# A nanobody interface with the HigA antitoxin

The starting design was a 123-residue nanobody (VHH) that sat against a largely helical surface of its target, a HigA family addiction module antitoxin from Bacillota, using two binding loops, CDR1 and CDR3.

Target sequence: MIKSKTFIATPPGATLKEQLEERNMTQTEFASMLGITQKHMSNLIHGKTALTQEMARKLELALGVPATFWMNLETIYQQKRIRAEEENARDKARGRGASMPIYFQHK

Starting design: QLQLQESGPGLVKPSETLSLTCTVSGGSILREHYAWGWIRQPPGKGLEWIGHIDHSGSTNYNPSLENRVTISVDTSKNQFSLKLSSVTAADTAVYYCARALSIGGGPVHVTVRGQGTLVTVSS

Predicted starting complex, target first:
Amino acid sequence: MIKSKTFIATPPGATLKEQLEERNMTQTEFASMLGITQKHMSNLIHGKTALTQEMARKLELALGVPATFWMNLETIYQQKRIRAEEENARDKARGRGASMPIYFQHK
Amino acid sequence: QLQLQESGPGLVKPSETLSLTCTVSGGSILREHYAWGWIRQPPGKGLEWIGHIDHSGSTNYNPSLENRVTISVDTSKNQFSLKLSSVTAADTAVYYCARALSIGGGPVHVTVRGQGTLVTVSS
């Protein structure tokens, strides 16, 4: 999850994690079922790797949740992540004490 | 474990407002990627989606009911509610509250449903 003053970007993996917990499935068991590494599963859960169309199809087959739902969540996550990162960068640039230089004000 | 429980009057007079509350336990109502909604089943008929509300307060209602439906959230009590105005005998049904996976106004995938409560509209 990435957040800023205005935006919270929740990865699809956070929702995947909740769905596995509610079905009493461990991430290790699920990764094995999907034929992926535990590292890949961890990266997906934490939003460190993109959720691809191929992964979305695997999730639909395994969980019954439509692949289009997962792809839409990924799109929303990437859009919000970028906005959050841009807002954080602007806030850091304007940071405490940062302002227009006095030089421009006295001209 | 997440649980949903409907509460409210089981008998409502015609032309009045049907009002139900869903109490959520074992999880927070404020979660991205989830929506909270109401479904009903009239006697001898299939399930009908009424509407839902997401974590931001954005609502999506069944067009056939939208002029009579209000769904709202009370985050301090971890509850959401249904108000259906101007009821008739056609609104007699078992009402269920539900949690669904949702991206706002699009299709939803119900993941948890309450046990249901019968509401009868009668004089």

All structures and all effects of substitutions were computed rather than measured. Numbering runs sequentially along each chain and follows no antibody scheme.

The binder's CDR1, from Arg31 to Tyr34, made mostly polar contacts with target Thr10, Thr15, Glu18, Gln19 and Lys80. Its CDR3 paired Arg99 with target Glu22 and laid Leu101, Ile103 and His109 over a mainly hydrophobic patch around target Val65, Phe69 and Leu73. Each variant was compared with its parent, the best design at that point.

## The hydrophobic patch and its polar border

The first substitution, p.Leu101Ile, changed a CDR3 leucine that rested against target Gln19, Val65 and Phe69. Predicted binding deteriorated versus the parent. No reliable pose emerged, but moving the side chain's branch nearer the backbone may have spoiled a close fit.

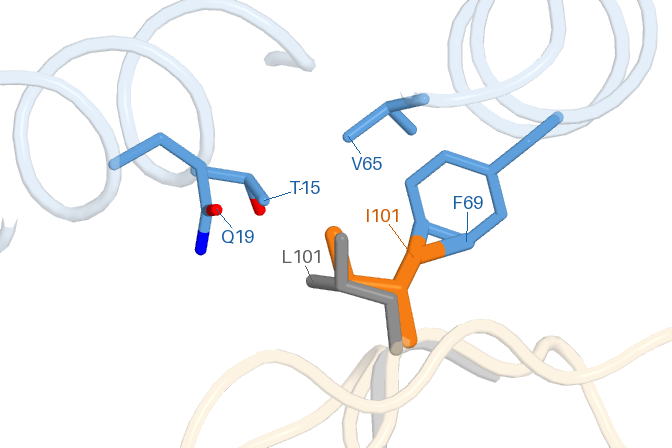
The p.Leu101Ile site, with the old side chain in gray, the new one in orange, and target Thr15, Gln19, Val65 and Phe69 in blue. Here and below, any dashes link polar atoms that lie close in one sampled model; the description keeps to bonds found in a majority of the models.

The next variant combined p.Glu32His, p.Arg99Leu and p.Leu101Trp. Besides the leucine, it replaced Glu32, which hydrogen-bonded to target Thr10 and paired with Lys80, and Arg99, which paired with target Glu22. Its predicted grip on the target loosened greatly. The complex could not be placed with confidence; two lost salt bridges and added bulk were plausible but inseparable causes.

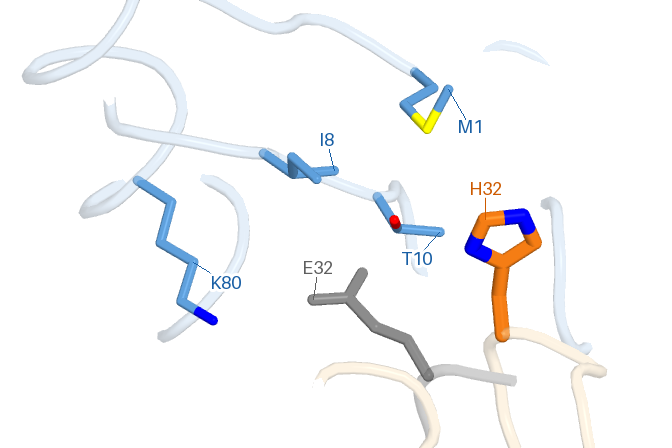
The p.Glu32His site with target Met1, Ile8, Thr10 and Lys80.

In CDR1, p.Tyr34Phe removed the hydroxyl from a tyrosine that hydrogen-bonded to target Glu18 and Gln19. Carrying it, the binder was impaired in predicted binding. Its contacts were uncertain, but because the ring was retained, the result suggested that the hydroxyl mattered.

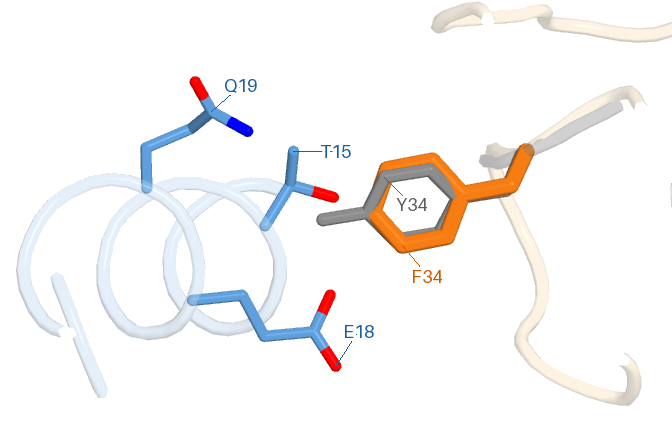
The p.Tyr34Phe site with target Thr15, Glu18 and Gln19.

The substitutions p.Glu32Asp, p.His33Thr and p.Leu101Tyr came together. Glu32 had reached target Thr10 and Lys80, His33 had touched target Thr10, Thr15 and Leu73, and Leu101 had occupied the hydrophobic patch. With these changes, the binder was expected to bind far less avidly. No dependable pose resulted. Shorter reach in CDR1 and crowding in CDR3 could each have contributed.

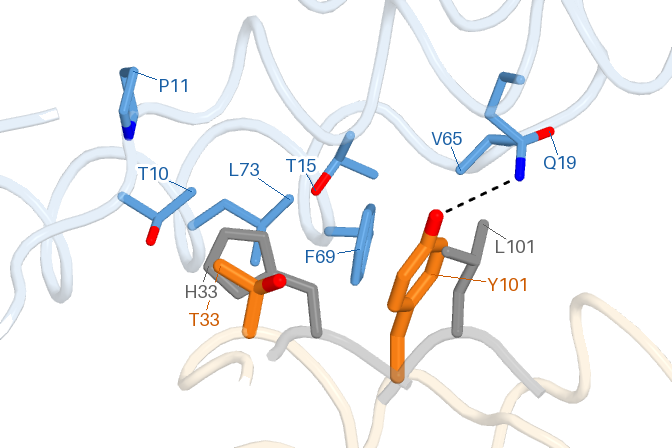
The p.His33Thr and p.Leu101Tyr sites with target Thr10, Thr15, Gln19, Val65, Phe69 and Leu73.

Another variant joined p.Tyr34Phe to p.Ser102Arg and p.Ile103Val. In CDR3, Ser102 had only grazed target Phe69, whereas Ile103 lay against target Phe69, Asn72, Leu73 and Ile76. This sequence was predicted to bind more loosely, and its placement was unresolved. Loss of the tyrosine hydroxyl, already unfavorable alone, may have been sufficient.

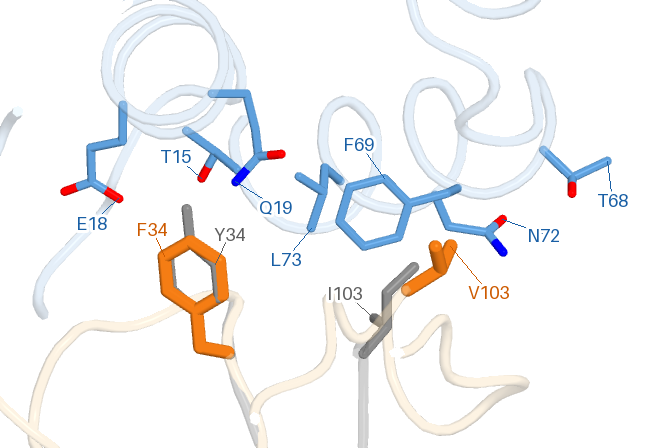
The p.Ile103Val and p.Tyr34Phe sites, laid onto the parent's pose, with target Glu18, Gln19, Phe69, Asn72 and Leu73.

## CDR1 beside target Thr15 and Glu18

The substitution p.Arg31Lys exchanged the arginine that formed a salt bridge with target Glu18 for another basic residue. Computed binding held about steady, and the parent was retained. Lysine lay against the same glutamate and preserved the bridge, which probably explained the similar result.

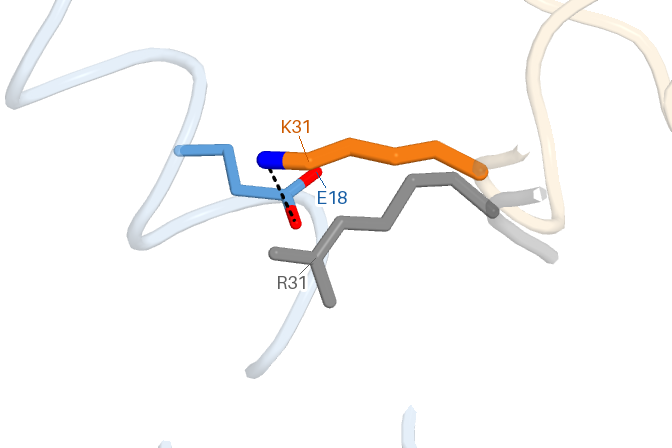
The p.Arg31Lys site with target Glu18.

Two positions along, p.His33Leu replaced a histidine that contacted target Thr10, Thr15 and Leu73 and hydrogen-bonded to Thr15. The variant's modelled grip loosened. No trustworthy contacts were available, but leucine has neither a flat ring nor a hydrogen-bonding side chain, and either might matter between two threonines.

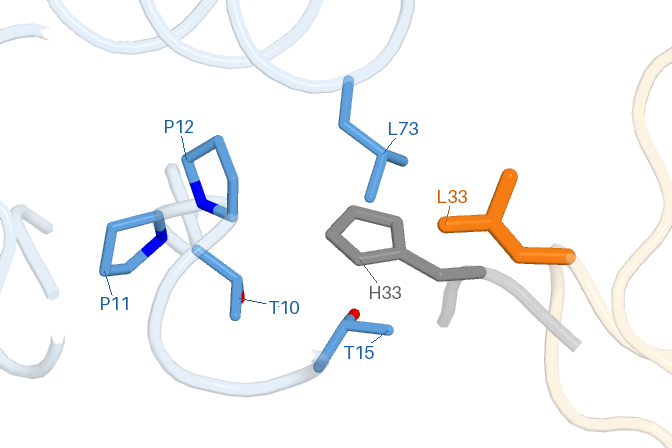
The p.His33Leu site with target Thr10, Pro11, Pro12, Thr15 and Leu73.

The arginine paired with target Glu18 was changed again in p.Arg31His. Carrying histidine, the binder was predicted to be weaker than the parent, and its pose was uncertain. Shorter and mostly uncharged at neutral pH, histidine probably gave up the salt bridge without supplying a compensating contact.

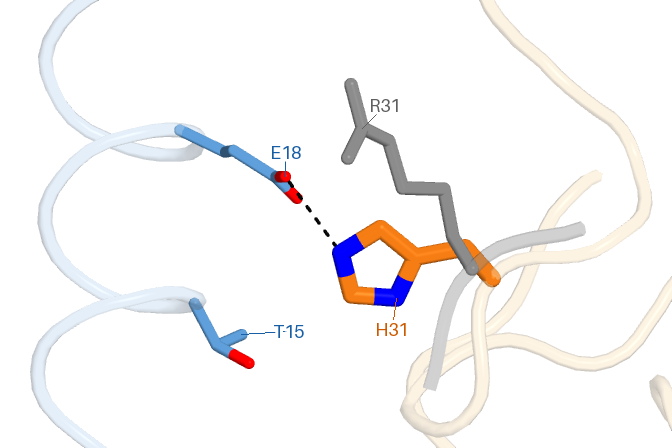
The p.Arg31His site with target Thr15 and Glu18.

## Side chains around target Gln19 and Phe69

The combination of p.Tyr34Thr, p.Leu101Thr and p.Thr111Leu altered three binder residues near target Gln19. Tyr34 had hydrogen-bonded to it, Leu101 had pressed against it, and Thr111 in CDR3 had brushed it. With this set, the binder was expected to bind less avidly. No clear pose emerged, although the two small threonines may have left polar and hydrophobic contacts unfilled.

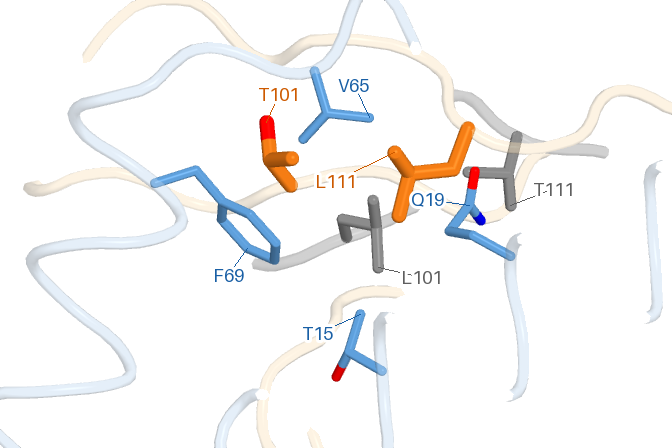
The p.Leu101Thr and p.Thr111Leu sites with target Thr15, Gln19, Val65 and Phe69.

The single substitution p.Leu101Val shortened the side chain lying against target Gln19, Val65 and Phe69. The sequence containing it was predicted to bind more loosely. Its contacts could not be established, but valine, like isoleucine, branches next to the backbone and probably could not reproduce leucine's fit.

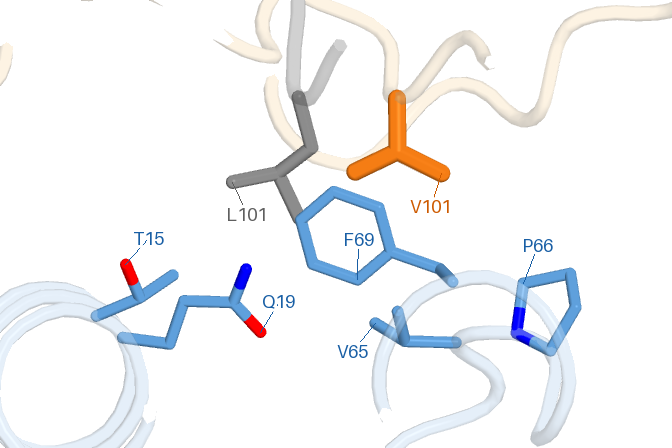
The p.Leu101Val site with target Thr15, Gln19, Val65, Pro66 and Phe69.

Next, p.Ile103Phe put an aromatic ring where isoleucine had touched target Phe69, Asn72, Leu73 and Ile76. Predicted binding held roughly level, and the change was not kept. The ring retained all these partners except Phe69, suggesting some tolerance for shape at this position.

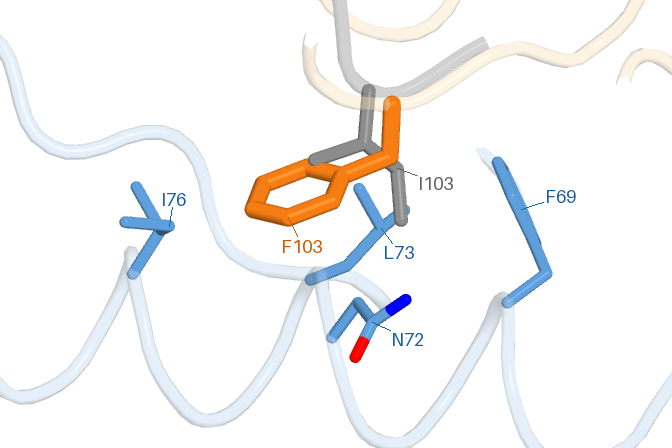
The p.Ile103Phe site with target Phe69, Asn72, Leu73 and Ile76.

In p.Leu101Trp, now made alone, tryptophan replaced the leucine contacting target Gln19, Val65 and Phe69. The computed grip slackened, and no reliable pose was found. Together with the isoleucine and valine results, this implied that the site selected for shape as well as hydrophobicity.

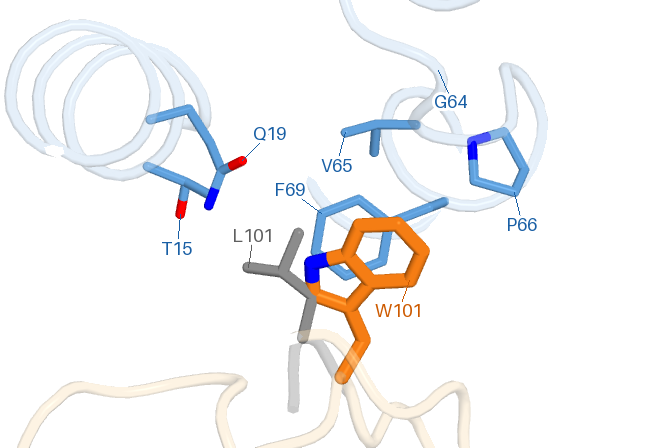
The p.Leu101Trp site with target Gln19, Gly64, Val65, Pro66 and Phe69.

The substitution p.Tyr34Leu placed an aliphatic side chain where tyrosine had hydrogen-bonded to target Glu18 and Gln19. Relative to the parent, still the starting design, this binder was impaired in predicted binding. Its placement was uncertain, but leucine shared with phenylalanine an inability to make those bonds, a likely common cause.

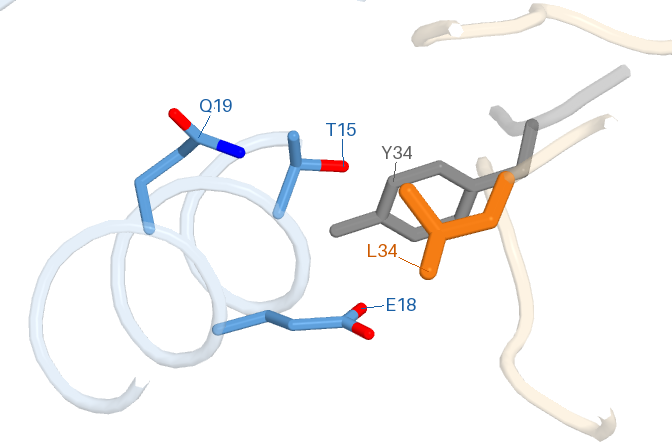
The p.Tyr34Leu site with target Thr15, Glu18 and Gln19.

## Loop contacts with target Thr15, Val65 and Asn72

One variant combined p.Arg31Tyr, p.Ile103Asp and p.His109Phe. Arg31 had paired with target Glu18, Ile103 had covered target Phe69, Asn72, Leu73 and Ile76, and His109 had touched target Val65. With all three, the binder was expected to bind far more avidly, and it became the parent.

Tyr31 lay against target Thr10 and hydrogen-bonded to both the side chain and backbone of Thr15. Asp103 stayed against target Phe69 and Asn72, adding a hydrogen bond to the latter, while Phe109 spread across target Gly64, Val65 and Pro66. Elsewhere, binder His33 gained a hydrogen bond to the backbone of target Thr10, and Tyr34 lost its bond to target Gln19. New bonds to neutral polar groups and broader nonpolar coverage may both have helped, but no substitution could be credited individually.

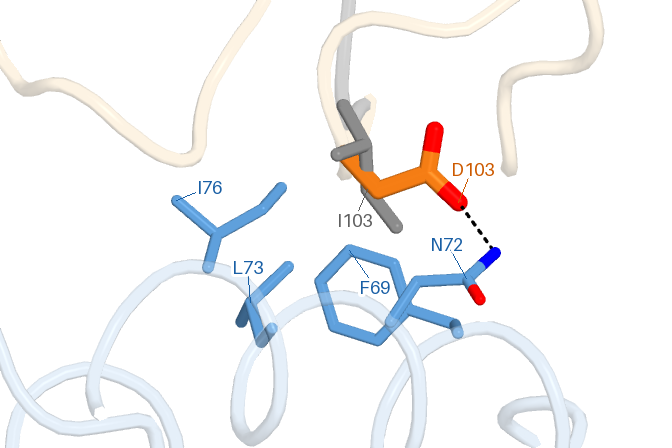
The p.Ile103Asp site with target Phe69, Asn72, Leu73 and Ile76.

On this parent, p.Phe109Tyr added a hydroxyl to the ring covering target Gly64, Val65 and Pro66. The sequence was predicted to bind with about the same tightness and was not adopted. Tyrosine contacted target Pro66 and Phe69 instead, suggesting that either ring could find suitable nonpolar surface here.

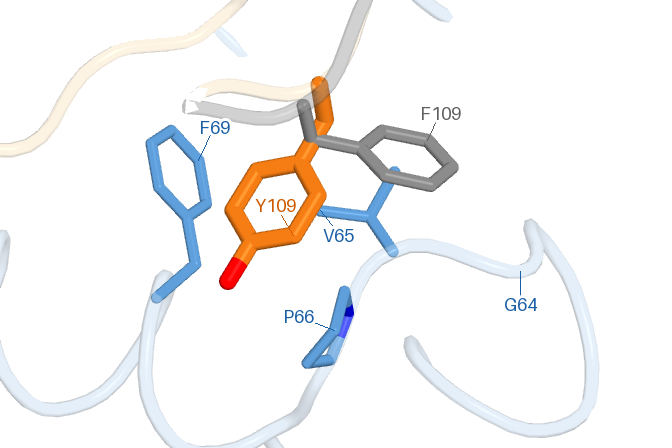
The p.Phe109Tyr site with target Gly64, Val65, Pro66 and Phe69.

## CDR3 and the base of CDR1

The substitution p.Arg99Tyr replaced the CDR3 arginine that formed a salt bridge with target Glu22. Modelled binding held about steady, and the parent stayed. Tyr99 rested on that glutamate and hydrogen-bonded to target Gln19, while binder Arg113 took over the salt bridge. Binder Val108 gained contacts with target Pro66 and Phe69, whereas Phe109 left target Pro66 and His33 lost its bond to the target backbone. These exchanges apparently balanced out.

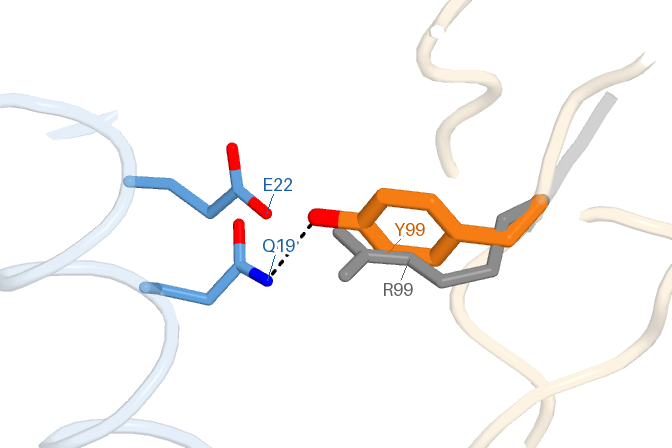
The p.Arg99Tyr site with target Gln19 and Glu22.

Three adjacent CDR3 residues changed in p.Leu101Ile, p.Ser102Arg and p.Asp103Phe. Leu101 had contacted target Gln19, Val65 and Phe69, Ser102 had skimmed target Phe69 and Leu73, and Asp103 had hydrogen-bonded to target Asn72. The variant's predicted grip loosened sharply.

Ile101 retained only target Phe69, which Arg102 scarcely reached, and Phe103 lay on target Pro66, Thr68 and Phe69. Binder Tyr34 also replaced His33 in packing against target Thr15. Reduced packing at position 101 and loss of the bond to Asn72 were plausible causes, though their shares were unknown.

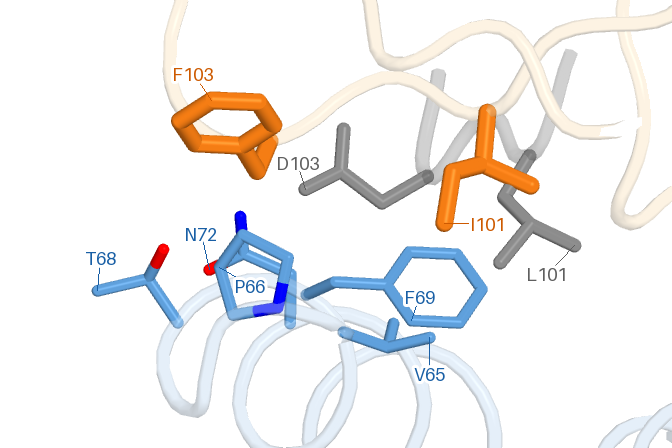
The p.Asp103Phe and p.Leu101Ile sites, with the parent laid onto the variant's pose, beside target Val65, Pro66, Thr68, Phe69 and Asn72.

At the end of CDR1, p.Trp36Ser replaced a tryptophan that had no consistent contact with the target. Carrying it, the binder was improved in predicted binding and became the parent. Serine made no stable target contact either, but binder Tyr31 gained packing against target Glu18, and Tyr34 exchanged its hydrogen bond to target Glu18 for bonds to Gln19 and Glu22. Binder His33 lost its bond to the backbone of target Thr10. The benefit was presumably indirect, perhaps because removing a bulky side chain let the loop settle differently.

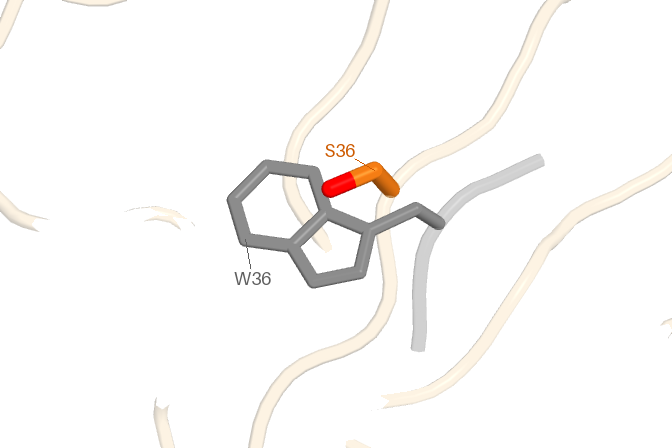
The p.Trp36Ser site, with no target residue near enough to be drawn.

The substitution p.Arg99Asn put a short, neutral amide in place of the arginine paired with target Glu22. With it, the binder was expected to bind far less avidly, and the parent was retained. Asn99 made no lasting target contact, and binder Tyr31 lost its packing and both hydrogen bonds with target Thr15. The backbone of binder Leu2 bonded to target Glu22, and Tyr34 gained contacts with target Thr15 and Glu18, apparently without compensating. Unlike tyrosine in the earlier parent, asparagine may have been too short to support this part of the interface.

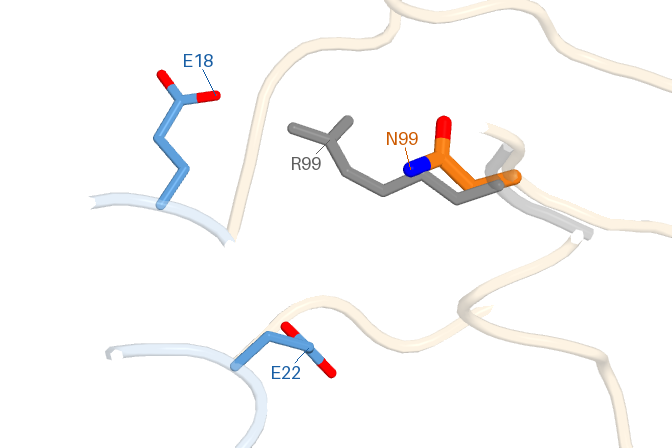
The p.Arg99Asn site with target Glu18 and Glu22.

## The whole interface

The best design carried p.Arg31Tyr, p.Trp36Ser, p.Ile103Asp and p.His109Phe. It was predicted to bind far better than the starting design, with a confidently modelled interface.

Final design: QLQLQESGPGLVKPSETLSLTCTVSGGSILYEHYASGWIRQPPGKGLEWIGHIDHSGSTNYNPSLENRVTISVDTSKNQFSLKLSSVTAADTAVYYCARALSDGGGPVFVTVRGQGTLVTVSS

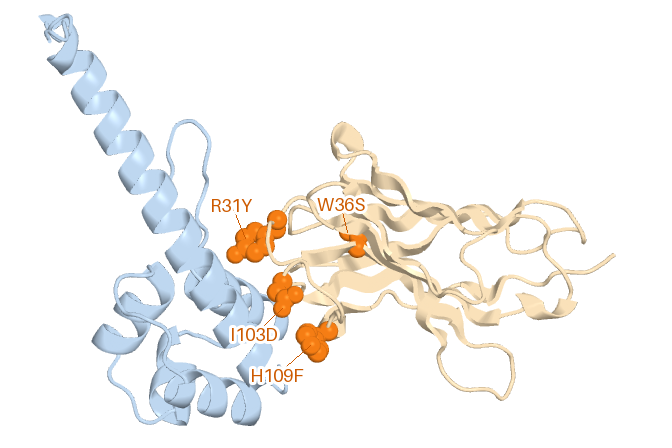
The final complex, with the target in pale blue, the binder in pale orange, and side chains that differ from the start as orange spheres.

On the target's polar surface, the predictions favored a CDR1 rich in rings that can form hydrogen bonds: Tyr31 and His33 at target Thr15, and Tyr34 at target Gln19 and Glu22. Acidic Glu32 remained paired with target Lys80, although it was never varied alone. A long side chain at binder position 99 appeared important for reaching target Glu22, which Thr111 and Val112 also contacted in the final design. Away from direct contact, serine was preferred to tryptophan at position 36.

Around target Phe69, the predictions favored leucine at binder position 101 and accepted phenylalanine or tyrosine at 109. Position 103 tolerated isoleucine or phenylalanine, while the best design used aspartate to bond with target Asn72, a choice supported only together with Tyr31 and Phe109. The changes to avoid, on these predictions, were bulky residues or those branched next to the backbone at 101, nonpolar replacements at 33 and 34, histidine at 31, and a short, neutral side chain at 99.